Side-chain substitutions in a minibinder against a Bacteroidota ferredoxin

Target, ferredoxin from Bacteroidota: MGQITIENLNNKEISNTDNSKSVLDIIHESGIDWMHACGKKGRCTTCKIIVVEGADQLSPIEETEQLLFDAGKLQSGERVACQAKLLGDVKVRVADKNKFPHMTYTA

Starting minibinder: GRYLLFLTAVSPEDPGNFKMTYVILNSKKEVIREVKRIFRKYRYYGFTIWIYDENFIKLAVIKYPYYDLHQ

Predicted complex (target, then binder):
Amino acid sequence: MGQITIENLNNKEISNTDNSKSVLDIIHESGIDWMHACGKKGRCTTCKIIVVEGADQLSPIEETEQLLFDAGKLQSGERVACQAKLLGDVKVRVADKNKFPHMTYTA
Amino acid sequence: GRYLLFLTAVSPEDPGNFKMTYVILNSKKEVIREVKRIFRKYRYYGFTIWIYDENFIKLAVIKYPYYDLHQ
């Protein structure tokens, strides 16, 4: 069980009771648009989240996601939402590059 | 009326460098043509297309998970 707070979407809170779900699935199931393009493979950064608080409440970084860090495509404090399972409370931000033109962000 | 089509696409060969584009279209026929064009151009990419009406109501989400299909 955990809560996702999306800081720059006016601190939108999403609660989840299923620890097997990815952050991306939780966000989409709540009706919030979030970019994605590579399926559930962790091979791209379109579903990137910036982790503001609670990084230790996300499942560990696995081999495929680590390759993005090694290639410099993912920076410290970032995760790909399709690979991170929600284990507890986290606060995240939408990166500027990942913003939709039709949505209003609070930062 | 008018439609907004938003595309995100990523090549398996450059997974950290995704493309984002949007286009304003003036008919359902133009939307269909653009979707077909995207499928031809990005057939070896993973991509997602979001389609909205002129009031930004989401009409469709089209997913092409190339990575899942061609493991």

However plausible, the structures and binding effects described here were all computed rather than measured.

1. With D14W+P15L, both in a binder loop, the modelled interface held about level with that of the starting design. W14 only grazed target R43, as D14 had grazed target K73, while L15 exchanged proline's marginal contacts for packing against target L68. Hydrogen bonds formed nearby, but binder F18 lost its packing on target K97. The extra hydrophobic bulk brought no evident net gain, and the starting design was retained.

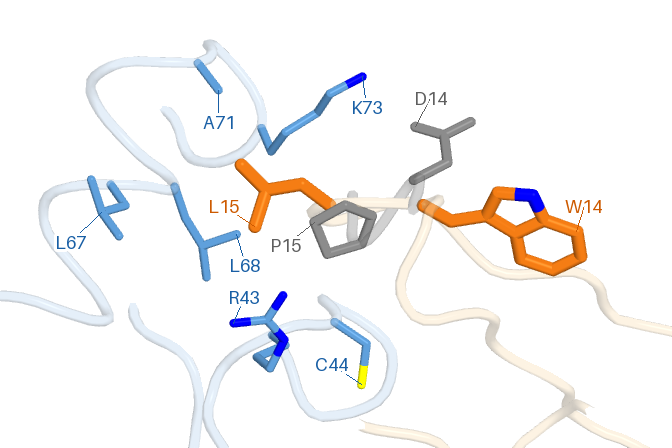
D14W+P15L near target R43, L68 and K73, with old side chains in gray, new ones in orange and target residues in blue. Only one of the repeated predictions is pictured each time, with dashes for its possible hydrogen bonds; some don't hold up in repeat predictions, and the text doesn't count them.

2. T8R, in the first strand, was expected to give a weaker binder. Threonine had rested against target M35 and hydrogen-bonded to the backbone of target H36. The variant could not be placed reliably, so it remained an inference that arginine was too long and too charged for this partly nonpolar site. T8 stayed.

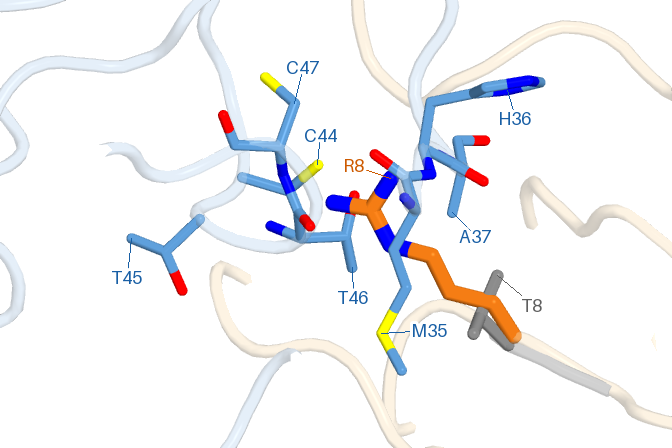
T8R superimposed on the earlier design's pose, beside target M35, H36 and T46.

3. The loop substitution D68Y left predicted binding about the same. Aspartate had lain against target K41 and formed a salt bridge that tyrosine could not reproduce. No dependable pose emerged to show whether anything compensated, and the substitution was not kept.

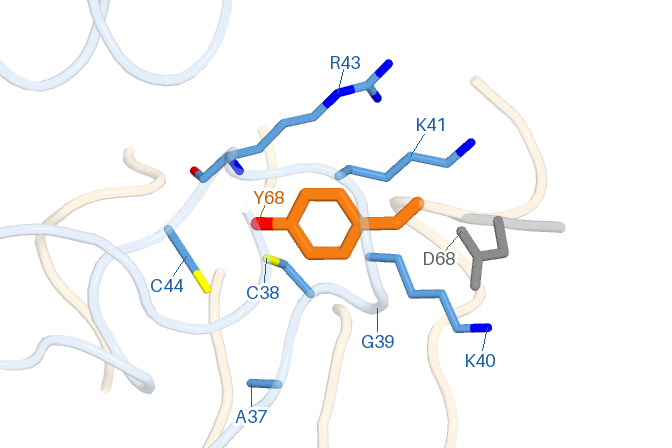
D68Y laid onto the earlier design's pose, near target K41 and R43.

4. The modelled interface improved with G46D+K63E, in a loop and the fourth strand respectively. Glycine had merely brushed target A37, whereas D46 packed against target C38 and formed a salt bridge with target R43, which binder D68 now also paired with. E63 replaced lysine's packing on target H36 with a hydrogen bond. Added negative charge probably suited this basic stretch of the target, outweighing some packing lost elsewhere, although neither substitution could be credited alone. The variant became the best design so far.

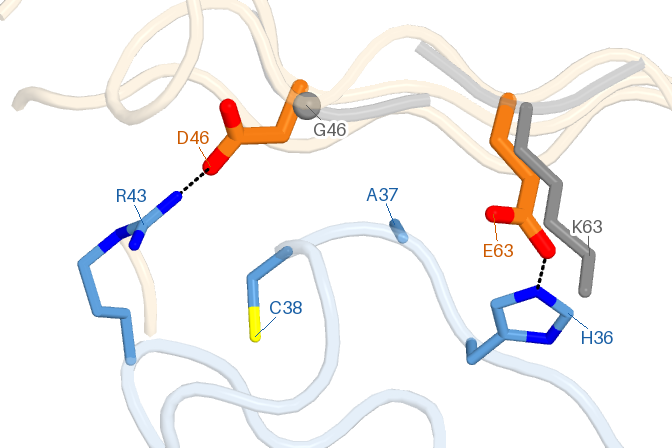
G46D+K63E with target H36, A37, C38 and R43.

5. After W50Y, in the third strand, the design was expected to bind about as well as the best design so far. Tryptophan had covered target M35, H36 and F100. Tyrosine gave up the methionine contact but kept the others and hydrogen-bonded to the histidine's backbone and side chain, apparently an even trade. W50 was retained.

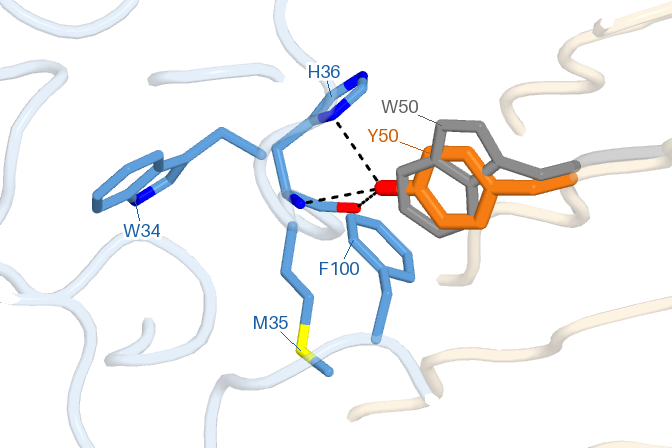
W50Y beside target M35, H36 and F100.

6. E63Q, in the fourth strand, made little difference to the modelled interface. Glutamate's hydrogen bond to target H36 gave way to glancing contacts with target H36 and G39. Neither that bond nor the negative charge seemed essential, suggesting that step 4 owed more to D46 or to the removal of lysine. E63 remained.

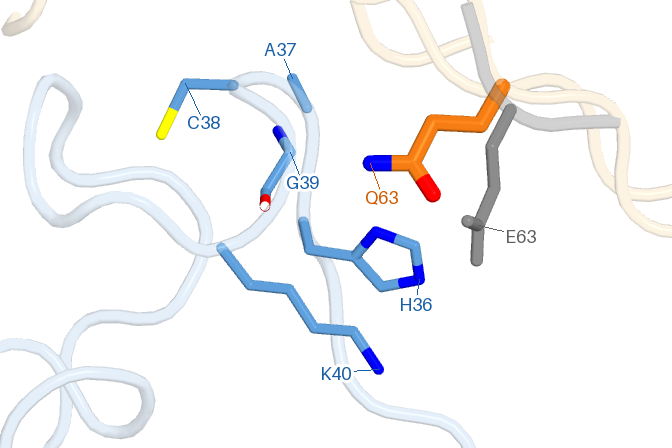
E63Q near target H36 and G39.

7. The modelled interface deteriorated with T48H in the third strand. Both residues packed against target H36, but threonine hydrogen-bonded to its backbone and histidine to its side chain. The backbone bond may have been the more valuable, or the larger ring may have fitted less comfortably. The substitution was dropped.

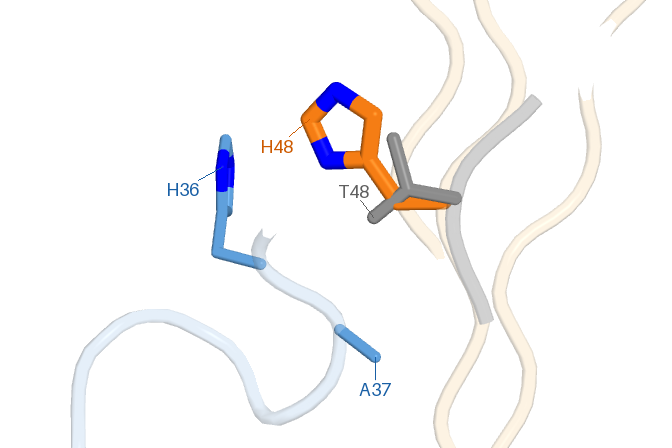
T48H next to target H36 and A37.

8. Y22F+Y52K, in the second and third strands, was expected to make a much weaker binder. Y22 had leaned on target P101, while Y52 had both packed against and hydrogen-bonded to target D33 and H102. The variant had no reliable pose. Losing the ring and hydroxyl of Y52 seemed the likelier cause, since phenylalanine preserved the ring at binder position 22, but the substitutions were not tested separately. Both tyrosines stayed.

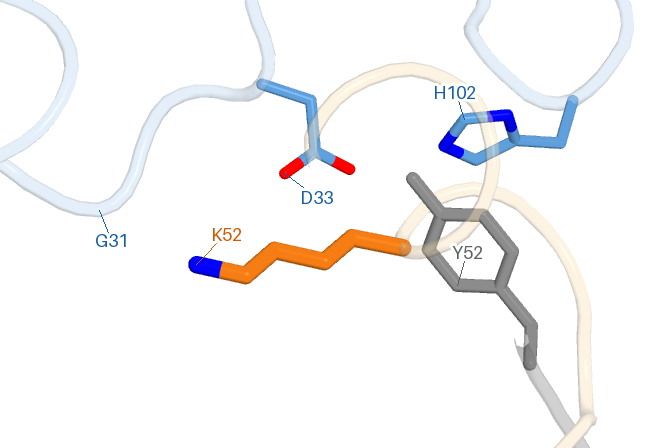
Y52K superimposed on the earlier design's pose, with target G31, D33 and H102.

9. With F47H, in the third strand, the modelled interface was essentially unchanged. Either residue only skimmed target A37, and a new contact between binder F18 and target N98 brought no evident benefit. This side chain appeared peripheral to recognition, and F47 was kept.

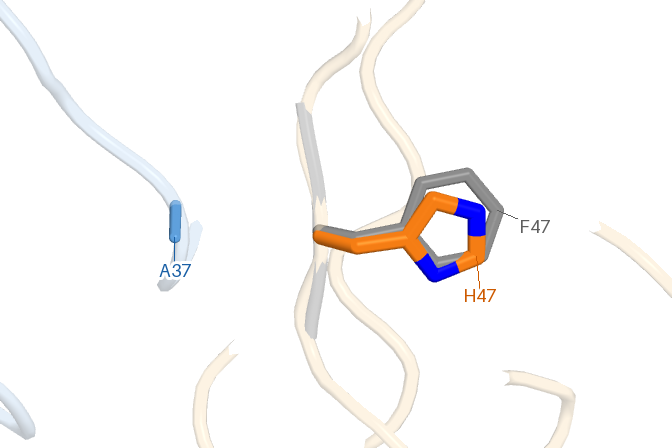
F47H beside target A37.

10. A stronger binder was expected from T8V in the first strand. Valine gave up threonine's hydrogen bond to the backbone of target H36, kept the packing on target M35 and reached target T46. Elsewhere, binder P15 gained packing on target C44, while binder F18 and Y52 each lost an interaction. Read alongside T8R, this exchange of a hydroxyl for a methyl group suggested that the site preferred a compact, nonpolar side chain. V8 joined D46 and E63 in the best design so far.

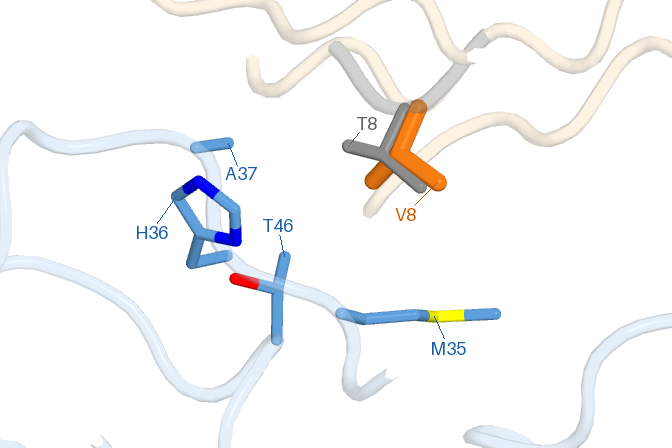
T8V among target M35, H36, A37 and T46.

11. T21S, in the second strand, neither improved nor degraded the modelled interface appreciably. Neither side chain made a lasting contact with the target. Side chains alternate between the faces of a strand, so this one probably pointed away while binder M20 and Y22 faced the target. T21 was retained.

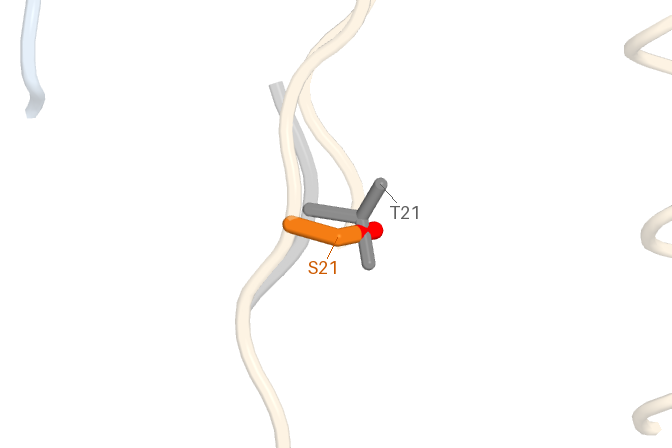
T21S, with no target residue near enough to be drawn.

12. The modelled interface deteriorated sharply with F18K+T48S, in the second and third strands. F18 had packed against target M35, T46 and K97; lysine still touched the first two and hydrogen-bonded to target N98 and the K97 backbone. S48 kept the bond to the backbone of target H36 but lost threonine's packing there. Other contacts appeared, and binder D68 lost its salt bridge to target K41. The new interactions apparently could not replace an aromatic ring and a methyl group, though the share of each was unresolved. Neither substitution was kept.

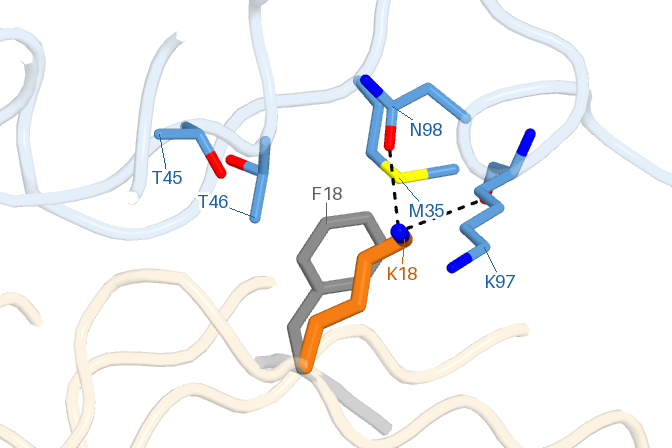
F18K with target M35, T46, K97 and N98.

13. P15H+F18K, in a loop and the adjoining second strand, was expected to yield a weaker binder. Proline's packing on target C44 and its backbone hydrogen bond with target T45 were replaced by histidine packing on target R43. K18 made the same hydrogen bonds as in step 12. Its presence in both losses cast suspicion on lysine without isolating it, and the milder loss here hinted that T48S had carried its own cost. The pair was discarded.

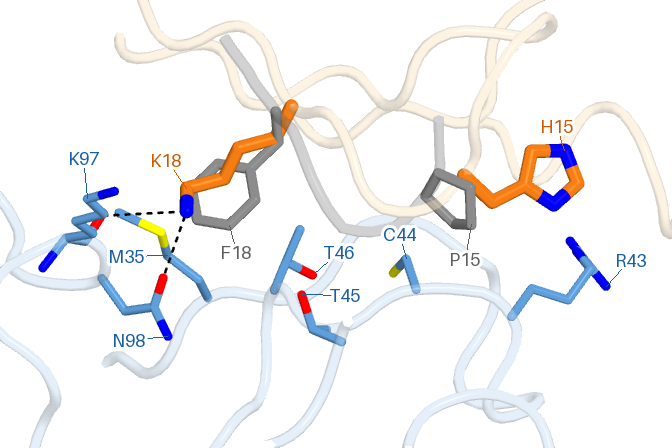
P15H+F18K near target R43, C44, T45, K97 and N98.

14. When F18T was made alone in the second strand, the modelled interface deteriorated. Threonine reached only target T46, abandoning target M35 and K97, and binder P15 lost its backbone bond to target T45. The position seemed to need a large hydrophobic group spanning these residues, a reading that also fitted both lysine variants. F18 stayed.

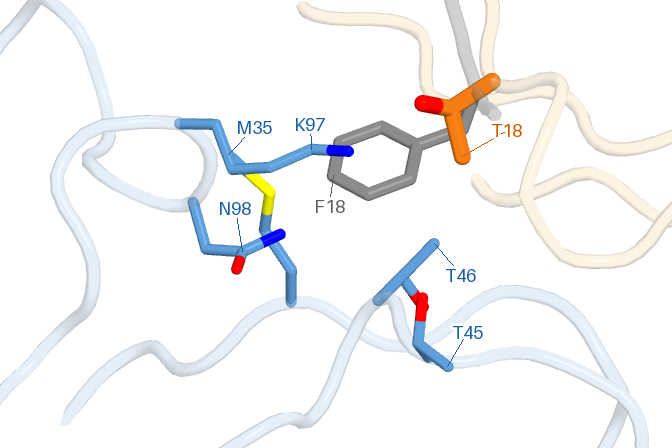
F18T beside target M35, T46 and K97.

15. The third-strand variant W50V was expected to be a weaker binder. Valine made no persistent target contact where tryptophan had lain across target M35, H36 and F100, and a restored hydrogen bond from binder Y52 to target H102 did not make up the difference. Since tyrosine had been tolerated, the reach and flat face of an aromatic ring probably mattered more than hydrophobicity alone. W50 was kept.

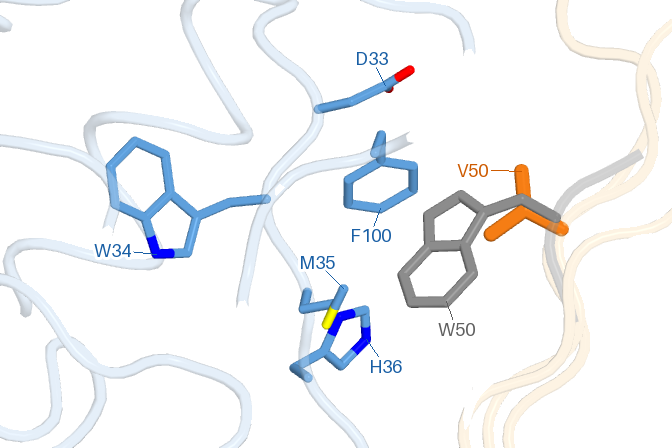
W50V with target M35, H36 and F100.

16. F6I, in the first strand, improved the modelled interface. Isoleucine kept phenylalanine's packing on target F100 and P101 but no longer touched target M35. Binder F18 gained packing on target T45, binder M20 reached target P101, and binder Y52 regained its hydrogen bond to target H102, although binder P15 lost its backbone bond to target T45. The smaller side chain may have let its neighbours settle more closely onto the target. I6 was carried forward.

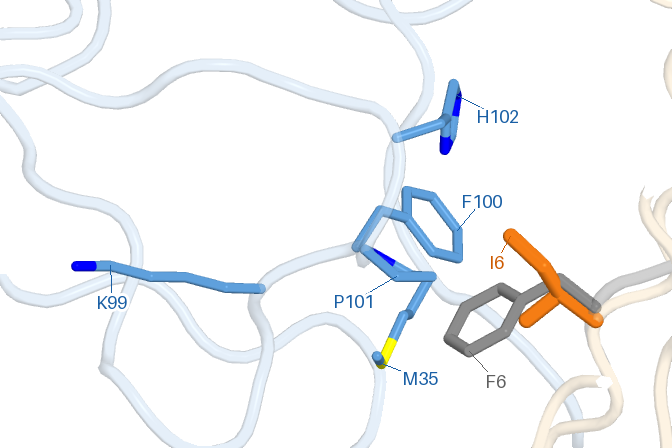
F6I near target M35, F100, P101 and H102.

The best design overall carried F6I+T8V+G46D+K63E and was expected to be a much stronger binder than the starting design, with a confidently predicted interface.

Final sequence: GRYLLILVAVSPEDPGNFKMTYVILNSKKEVIREVKRIFRKYRYYDFTIWIYDENFIKLAVIEYPYYDLHQ

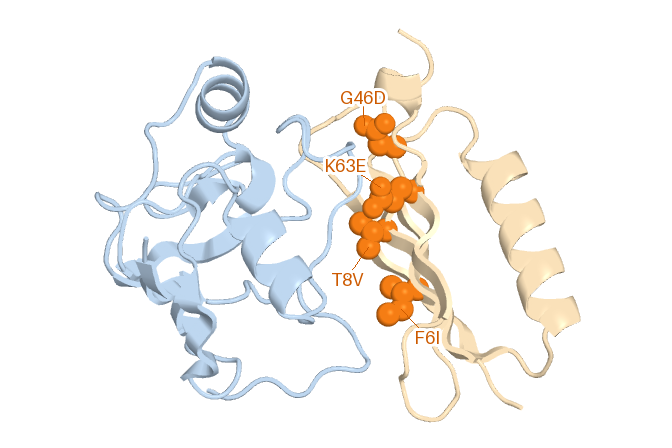
The whole final complex, with the target in pale blue, the binder in pale orange and side chains that differ from the start as orange spheres.

The predictions favored a largely hydrophobic sheet face laid over target M35, T46, F100 and P101, with side-chain size matched to position. Compact, branched residues did best at binder positions 6 and 8, whereas position 18 favored phenylalanine and position 50 an aromatic ring, either tryptophan or tyrosine. Binder T48 combined packing with a backbone hydrogen bond at target H36. Binder Y22 and Y52, tested only together, were best left against target P101, D33 and H102.

Beside this core, the models favored acidic residues facing target K41 and R43, notably binder D46, although it arrived together with E63, and neither E63 nor D68 appeared indispensable. Binder positions 14, 21 and 47 offered little in the variants tried. The changes to avoid were arginine at binder position 8, histidine at 48, small side chains at 18 or 50, and probably lysine at 18 or 52. Across these steps, well-fitted packing tended to count for more in predicted binding than additional hydrogen bonds.